Interviewer: Which surface of the target, ribosomal protein eL31, does this antibody Fv cover?

The target: MPENNQKVEPKEEEVKIRELTINIRDKVLKAPLNRRAKKAIKSLRETIERIIKGKKVKISARLNEFVWSRGIKKPPTKISVKIIEKENEAYVDINK

The starting antibody: VH: EVQLVQSGAEVKKPGESLKISCKGSGYSSKYRYIGWVRQMPGKGLEWMGVIDLDDGDTRYSPSFQGQVTISADKSISTAYLQWSSLKASDTAMYYCARQRPVARNFLVNFYFTVWGKGTTVTVSS VL: QSVLTQPPSASGTPGQRVTISCSGSSSNIGRYHVYWYQQLPGTAPKLFIYRNNQRPSGVPDRFSGSKSGTSASLAISGLRSEDEADYYCAASDASDESEVFGTGTKVTVL

The two are predicted to dock like this:
């Protein structure tokens, strides 16, 4: 359940940093053309969640914009990311 | 708590190779980043790079990329700094330090919490 | 590459307030937290300020830090002879994903 306490900023905590290149082509190509960018975000999230085992994944605005930047039908399918792992969640940004 | 033990002072000639070490103990175990910092005689601190002891992932300062090699042996909790061919300008104190990455959002800050005592490297003809 | 600029020295008499500036850019101090390290003569550096203005346990409260824009400052109020040391600011830098130290300030107690 999302927290509804707007005055509280996320706490600073020690993290693990991972840099990965993730290939989601096979999953994206199974979706209809008009859903492929949405499928790319979903597949990226699911793949990362599997890698980091049980942590909630938060995708940056910058990474989301990158995935949608080529339009809905032709998203990128091989994406280099930086994963910032916290205790219970992970932040994912585009790597460069 | 965390302690970093660095190898002893080195006196070398130009062109020789060298590998110095930094052994850690007392980690709380979750994240083990070791950074290397150079201090030339009478000069300031310069970040050289960092290694994650657990997976070997390494990041270098642009000024040191290709000049040194940072490596690790996680089975003995040890990081290494090495040169294939020393120069007189490599004469300096070399510190290792626990480099702690922290974040509250997508921005990672690093800072140095525990420092080794340093290894003096002297390179002269 | 990037460097944070500090005055090379600062001095004061016992009891005075000494401040040390640290000038950076939008890619480092303007974006990331500032940290400060004390280096006593012949010793390794020690963390004195983290997250711009926080003190680790054991650091006297006469040490304080601040940050504004692309600059930071360390203040030592009630200067004491044991404060004679080199002081370095530090921050991450987004332009090359590096960690940068300041040029260092030698504090002398007169």
């Amino acid at each position: 359940m999302p927290e509804n306490n707007q005055k509280v900023e996320p706490k600073e905590e020690e993290v693990k940093i991972r840099e990965l290149t993730i290939n989601i082509r096979d999953k994206v190509l199974k979706a209809p053309l008009n859903r492929r960018a949405k499928k790319a975000i979903k597949s990226l999230r699911e793949t990362i969640e599997r890698i980091i085992k049980g942590k909630k994944v938060k995708i940056s605005a910058r990474l989301n914009e990158f995935v949608w930047s080529r339009g809905i039908k032709k998203p990128p399918t091989k994406i280099s990311v930086k994963i910032i792992e916290k205790e219970n969640e992970a932040y994912v940004d585009i790597n460069k | 708590e965390v302690q970093l033990v660095q190898s002893g002072a080195e006196v070398k000639k130009p062109g020789e190779s060298l590998k110095i070490s930094c052994k850690g103990s007392g980690y709380s175990s979750k994240y083990r980043y070791i950074g290397w910092v150079r201090q030339m005689p009478g000069k300031g601190l310069e970040w050289m790079g960092v290694i994650d002891l657990d997976d070997g992932d390494t990041r270098y300062s642009p000024s040191f990329q290709g000049q040194v090699t940072i490596s690790a042996d996680k089975s003995i909790s040890t990081a290494y700094l090495q040169w294939s061919s020393l120069k007189a300008s490599d004469t300096a104190m070399y510190y290792c330090a626990r480099q702690r990455p922290v974040a509250r959002n997508f921005l990672v800050n690093f800072y140095f919490t525990v420092w080794g005592k340093g290894t003096t490297v002297t390179v002269s003809s | 590459q990037s460097v944070l600029t500090q005055p090379p020295s600062a001095s004061g008499t016992p009891g005075q307030r000494v401040t040390i500036s640290c000038s950076g850019s939008s890619s480092n101090i303007g974006r990331y937290h500032v940290y400060w390290y004390q280096q006593l003569p012949g010793t390794a550096p020690k963390l004195f300020i983290y997250r711009n203005n926080q003190r680790p346990s054991g650091v006297p409260d006469r040490f304080s830090g601040s940050k504004s824009g692309t600059s930071a400052s360390l203040a030592i109020s009630g200067l004491r002879s044991e404060d004679e040391a080199d002081y370095y600011c530090a921050a991450s830098d987004a332009s090359d994903e590096s960690e940068v130290f300041g040029t260092g300030t030698k504090v002398t107690v007169l």

Designer: It covers a glutamate-rich loop from Glu9 to Val15, the strand continuing through Lys16 and Ile17, and a patch around Ile84 and Tyr91. Numbering is sequential along each chain, and residues not marked heavy or light are the target's. All structures and binding effects here are predictions, and experiments might disagree.

Interviewer: The first round is heavy Arg100→Lys/Val108→Ala with light Arg51→Ile. What happens?

Designer: The arginines form salt bridges with Glu14 and Glu12 respectively, and the valine touches Ile17 and Ile84. The modelled interaction gets weaker. Both bridges disappear and alanine misses Ile17, any of which could contribute.

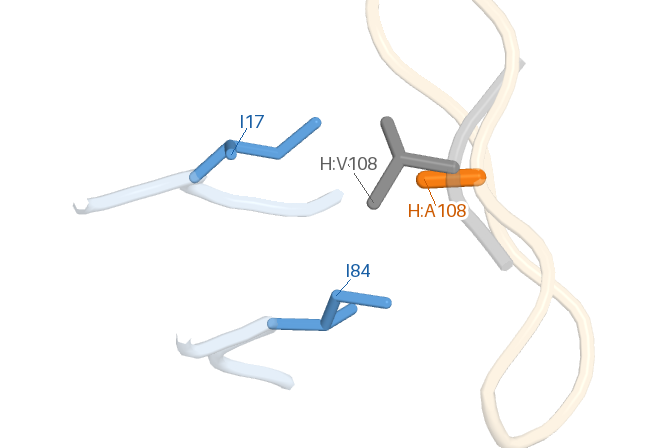
Heavy Val108→Ala near Ile17 and Ile84, with the old side chain gray, the new orange and the target blue. Each close-up shows one of several predicted models, with close polar atoms joined by dashes; the discussion ignores those that don't recur across predictions.

Interviewer: And heavy Arg100→Tyr/Val102→Lys/Arg104→Thr?

Designer: The arginines pair with Glu14 and Glu9, while the valine lies against Glu12 and Glu13. The predicted effect is strongly negative. No reliable pose emerges, so blaming lost charge pairs is conjecture.

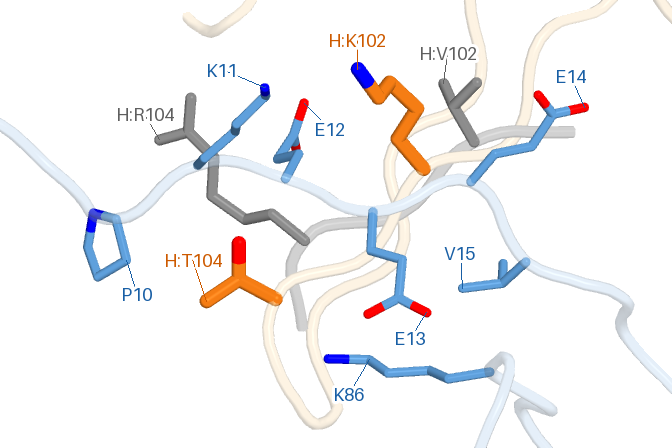
Heavy Arg104→Thr/Val102→Lys beside the Pro10 to Val15 loop.

Interviewer: What about heavy Val102→Pro/Phe106→Met/Phe110→Arg?

Designer: These residues contact the acidic loop, the Tyr91 patch and Ile17, respectively. The variant is a far poorer predicted binder, its placement too uncertain to explain why.

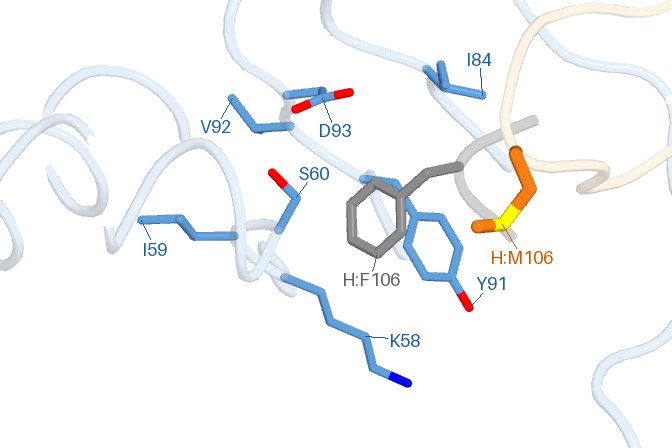
Heavy Phe106→Met, overlaid on the earlier pose near Ser60 and Tyr91.

Interviewer: Heavy Arg100→Lys/Pro101→Leu with light Ser98→Gly?

Designer: Arginine pairs with Glu14, proline touches Val15 and bonds to its backbone, and serine has no stable contact. The calculation favors this, making it the best design so far. Lysine loses the bridge, but leucine keeps the backbone bond and reaches Ile17, while heavy Arg59 pairs with Glu19. Covering hydrophobic Ile17 may help, though no mutation is isolated.

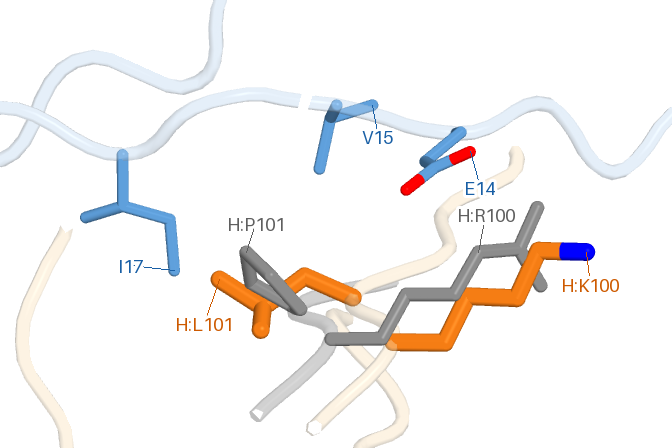
Heavy Pro101→Leu/Arg100→Lys with Glu14, Val15 and Ile17.

Interviewer: From there, heavy Tyr31→Leu/Asn105→Arg/Phe110→Ile?

Designer: Tyrosine lies along Glu14 to Lys16, asparagine grazes the Tyr91 patch, and phenylalanine brushes Ile17. This is predicted to be harmful. Arginine settles against Tyr91, but the other two lose contact and heavy Tyr33 loses its Ile17 bond, probably loosening the hold on the strand.

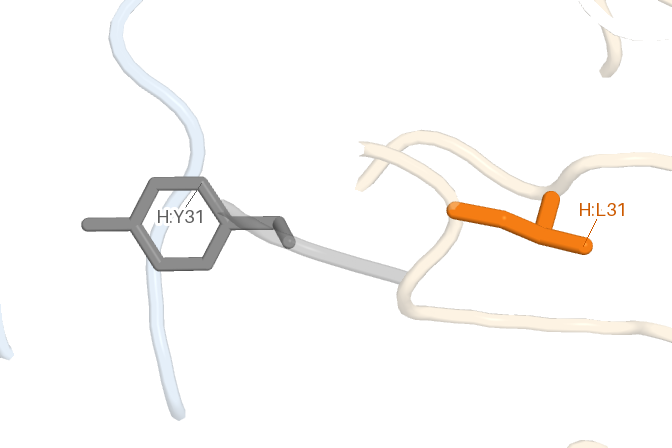
Heavy Tyr31→Leu, with no target residue near enough to draw.

Interviewer: How does heavy Arg59→Leu/Ala103→Leu/Phe106→Gly fare?

Designer: Arginine pairs with Glu19, alanine touches Val15, and phenylalanine covers Ser60, Tyr91 and Val92. The predicted effect is negative. Heavy Leu103 reaches Ile84 and Lys86, apparently too little to offset the missing ring and salt bridge.

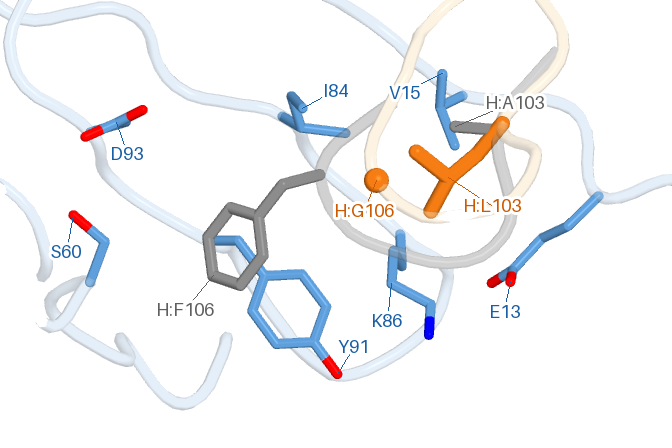
Heavy Ala103→Leu/Phe106→Gly near Val15, Ile84 and Tyr91.

Interviewer: Heavy Tyr31→Arg/Tyr33→Met with light Arg51→His?

Designer: Both tyrosines touch Lys16, the second also bonds to Ile17's backbone, and the arginine pairs with Glu12. The calculation disfavors this. That bond and pair vanish, and the new arginine, though still packed, may be repelled by Lys55.

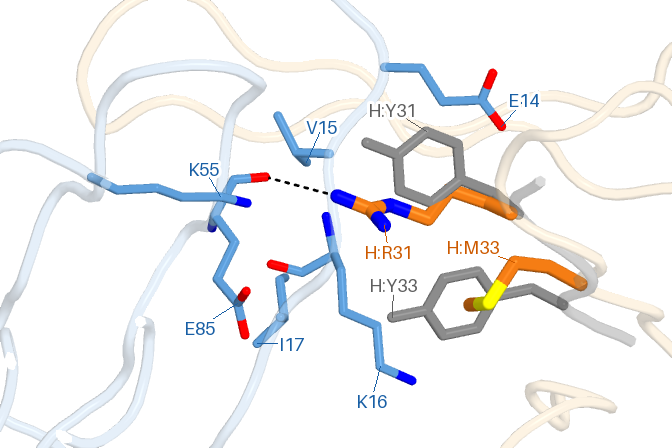
Heavy Tyr31→Arg/Tyr33→Met around Lys16, Ile17 and Lys55.

Interviewer: Next, heavy Ser29→Ile/Ala103→Ile with light Arg51→Pro?

Designer: Serine hydrogen-bonds to Glu14, alanine bonds backbone to backbone with Glu13, and arginine pairs with Glu12. The modelled interaction gets much weaker. Of those bonds only the backbone one survives, and the antibody shifts, perhaps for lack of polar anchors.

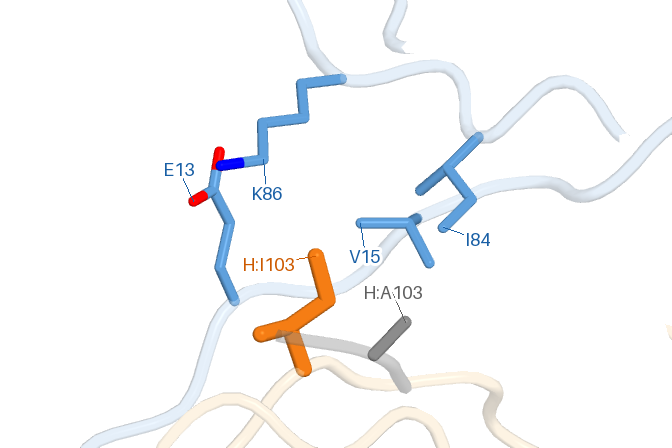
Heavy Ala103→Ile near Glu13, Val15 and Ile84.

Interviewer: And heavy Tyr31→Ile/Tyr33→Arg/Arg104→Asn?

Designer: The tyrosines hold Glu14 through Ile17, and the arginine's backbone bonds to Lys86. This is a much poorer predicted binder. Asparagine touches Pro10, but neither tyrosine replacement engages and the pose moves, suggesting the rings help seat the antibody.

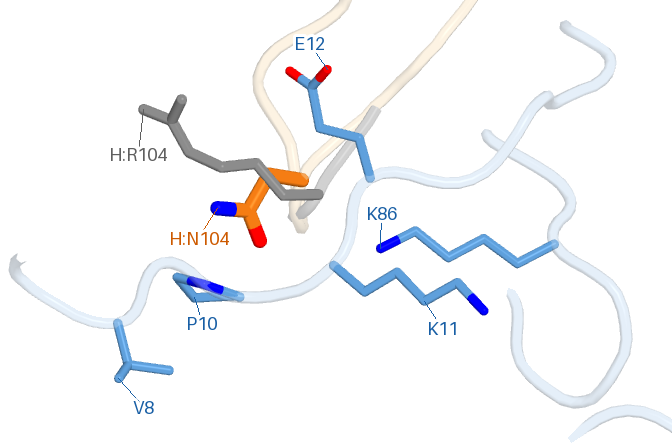
Heavy Arg104→Asn near Pro10, Glu12 and Lys86.

Interviewer: What of heavy Tyr31→Ala/Arg98→Ser/Leu101→Gln?

Designer: Tyrosine lies along Glu14 to Lys16, arginine pairs with Glu14, and leucine covers Ile17. Predicted binding is about unchanged, and the mutations are not kept. The first two positions lose contact, but glutamine adds a bond to Val15's backbone and heavy Asp57 pairs with Lys16, possibly compensating.

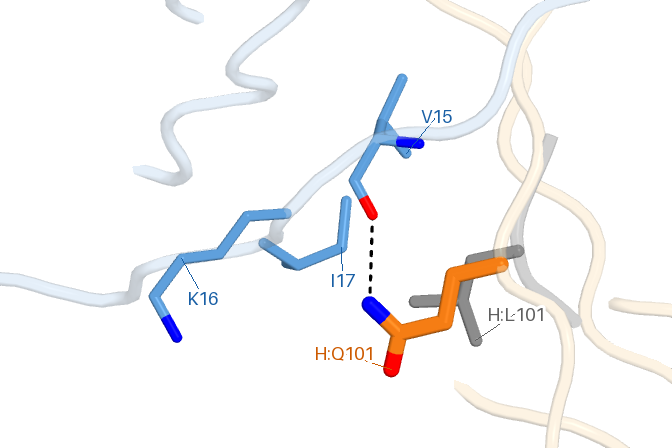
Heavy Leu101→Gln beside Val15, Lys16 and Ile17.

Interviewer: Heavy Asp57→Ala/Arg104→Thr/Phe106→Trp?

Designer: Aspartate skims Lys16 to Arg18, arginine's backbone bonds to Lys86, and phenylalanine covers Ser60, Tyr91 and Val92. The modelled interaction gets stronger, and all three carry forward. Alanine makes no lasting contact, threonine meets Pro10 and Glu12, and tryptophan spans Ile84, Lys86, Glu89, Ala90 and Tyr91. Its broader ring plausibly suits that patch, though the credit is shared.

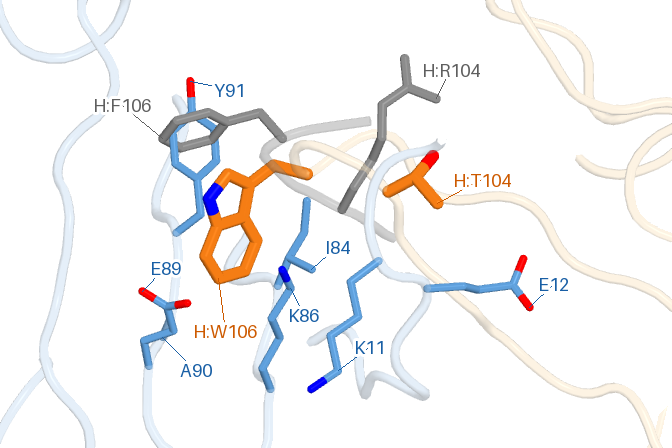
Heavy Phe106→Trp/Arg104→Thr with Glu12, Ile84 and Tyr91.

Interviewer: Then heavy Tyr33→Trp/Asp52→Ala/Ala103→Asn?

Designer: Tyrosine bonds to Ile17's backbone, aspartate pairs with Lys16, and alanine contacts Glu13 and Val15. The calculation strongly disfavors this. Asparagine preserves alanine's contacts, so the lost hydroxyl bond and salt bridge are likelier causes.

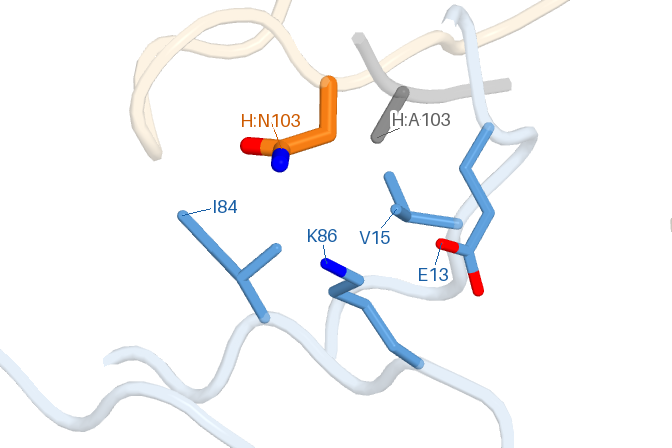
Heavy Ala103→Asn near Glu13 and Val15.

Interviewer: Heavy Phe112→Met with light Gln54→Lys/Glu97→Asp?

Designer: None consistently touches the target in the best design so far. The predicted effect is positive, and the set is kept. Methionine stays off the interface, lysine pairs with Glu9, and aspartate pairs with Lys82 despite nearby Glu19. These added charge pairs may explain the gain.

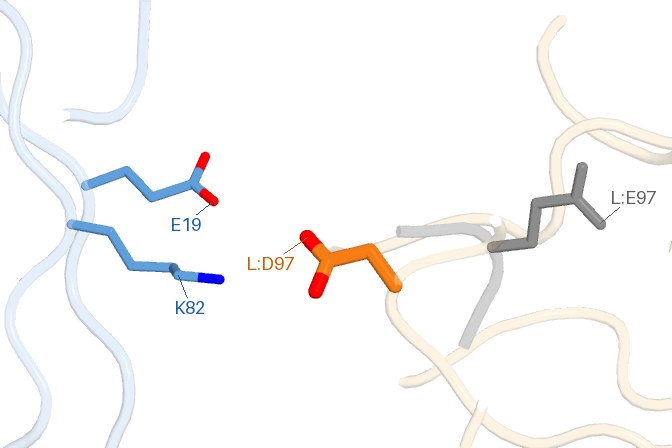
Light Glu97→Asp with Glu19 and Lys82.

Interviewer: How about heavy Ala57→Val/Val102→Thr/Trp106→Phe?

Designer: Alanine has no partner, valine lines Glu12 to Glu14, and tryptophan covers the Ile84 patch. This is a poorer predicted binder. Threonine bonds to Glu12, but phenylalanine moves toward Ser60 and light Lys54 loses Glu9, which probably outweighs that bond.

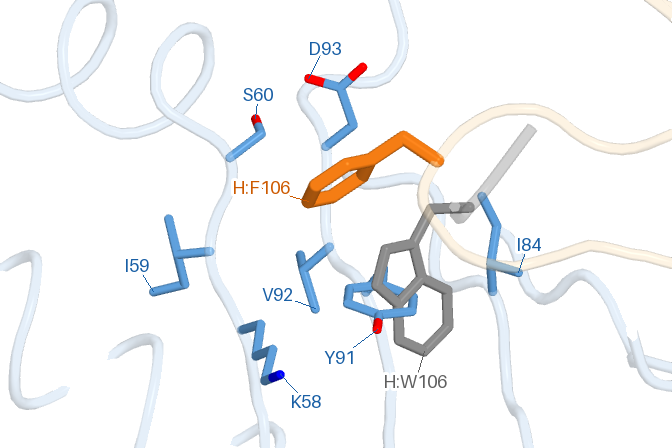
Heavy Trp106→Phe near Ser60, Ile84 and Tyr91.

Interviewer: And heavy Ser29→Gln/Leu101→Phe/Phe110→Glu?

Designer: Serine bonds to Glu14, and the other two touch Ile17. The predicted effect is roughly neutral, so the best design so far stays. Glutamine and glutamate make no stable contact, but the new phenylalanine keeps Ile17 covered and Val15 bonded, which may suffice.

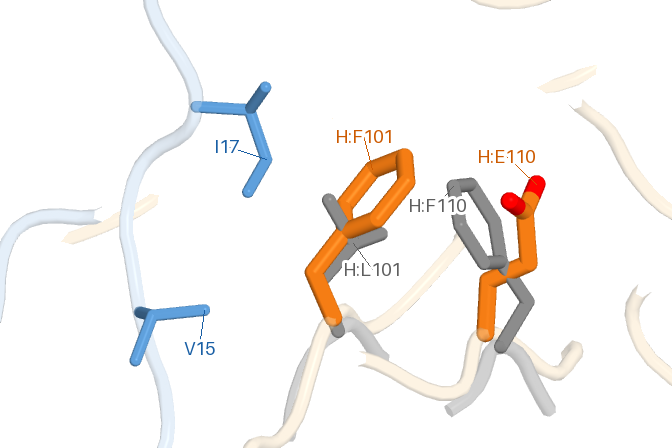
Heavy Leu101→Phe/Phe110→Glu beside Val15 and Ile17.

Interviewer: Heavy Leu101→Pro/Trp106→Phe with light His33→Tyr?

Designer: Leucine holds Val15 and Ile17, tryptophan covers the Ile84 patch, and histidine grazes Glu12. This is predicted to be very harmful. Proline touches Val15 without the backbone bond, phenylalanine leaves Ile84, and tyrosine finds no partner. Losing packing at both heavy positions may compound the cost.

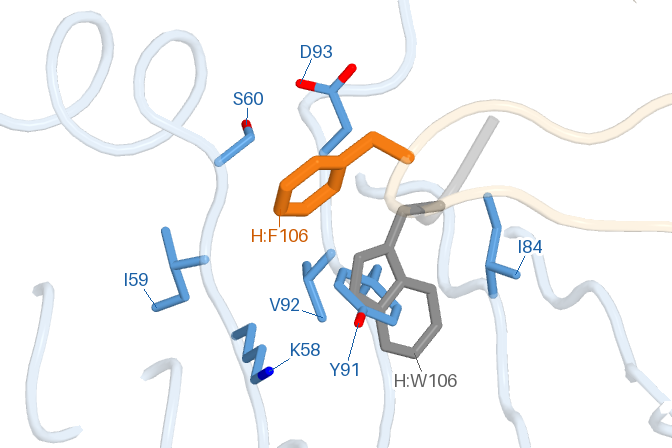
Heavy Trp106→Phe, overlaid near Lys58, Ser60 and Tyr91.

Interviewer: What about heavy Leu101→Val/Ala103→Pro with light Tyr35→Met?

Designer: Leucine and alanine make backbone bonds to Val15 and Glu13, and tyrosine brushes Glu12. The modelled interaction gets far weaker. Valine keeps its bond, but the Glu13 bond disappears and the pose shifts, plausibly because proline has no amide hydrogen to donate.

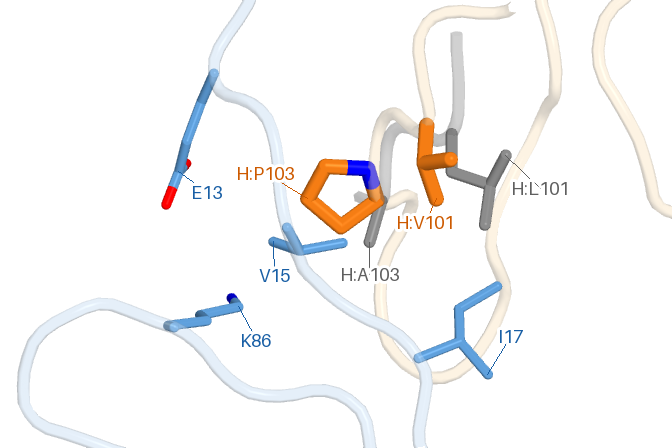
Heavy Ala103→Pro/Leu101→Val along Glu13, Val15 and Ile17.

Interviewer: And heavy Lys100→Arg/Leu101→Pro/Trp106→Phe?

Designer: These rest on Glu14, Ile17 and the Ile84 patch. Restoring the starting residues is strongly disfavored by the calculation. Arginine regains its Glu14 bridge and proline keeps the Val15 bond, so lost packing on Ile17 and around Ile84 seems the likelier cause.

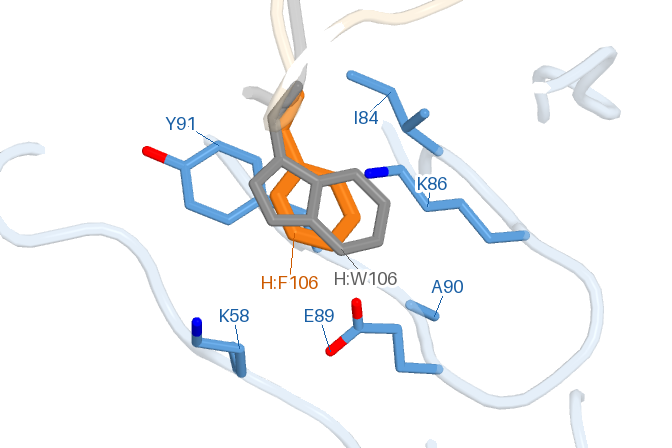
Heavy Trp106→Phe with Lys58, Ile84 and Tyr91.

Interviewer: Which design is best overall?

Designer: The one from round thirteen, a far better predicted binder than the start, with a confidently modelled interface. It carries heavy Asp57→Ala/Arg100→Lys/Pro101→Leu/Arg104→Thr/Phe106→Trp/Phe112→Met and light Gln54→Lys/Glu97→Asp/Ser98→Gly.

Its sequence: VH: EVQLVQSGAEVKKPGESLKISCKGSGYSSKYRYIGWVRQMPGKGLEWMGVIDLDDGATRYSPSFQGQVTISADKSISTAYLQWSSLKASDTAMYYCARQKLVATNWLVNFYMTVWGKGTTVTVSS VL: QSVLTQPPSASGTPGQRVTISCSGSSSNIGRYHVYWYQQLPGTAPKLFIYRNNKRPSGVPDRFSGSKSGTSASLAISGLRSEDEADYYCAASDASDDGEVFGTGTKVTVL

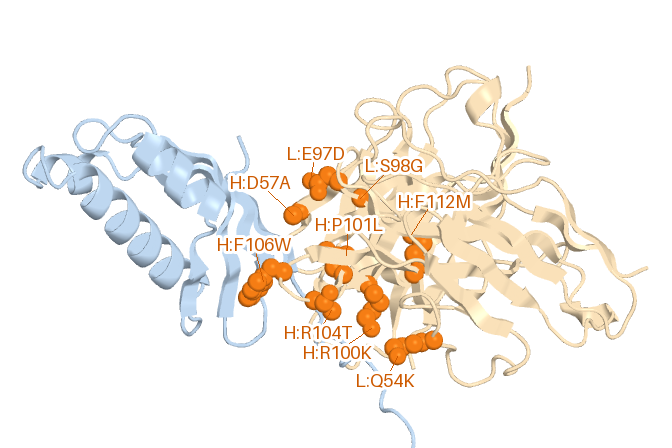
The final complex, target pale blue and antibody pale orange, with mutated side chains as orange spheres.

Interviewer: What does this target want from a binder?

Designer: The predictions favor a heavy CDR3 loop whose backbone pairs with Val15 and Glu13 through heavy positions 101 and 103. They favor leucine at the first, with phenylalanine or glutamine apparently tolerated, and alanine at the second. Heavy Trp106 and Val108 supply hydrophobic cover around Ile84, and heavy Tyr33 offers a hydroxyl to Ile17's backbone.

Around that core they favor complementary charges: light Arg51 and Lys54 for Glu12 and Glu9, heavy Asp52 and Asp55 for Lys16, heavy Arg59 for Glu19, and light Asp97 for Lys82. They argue against proline at heavy 101 or 103, shrinking heavy Trp106, and replacing heavy Tyr33 or light Arg51. Because the mutations come in groups, each single-position preference remains an inference.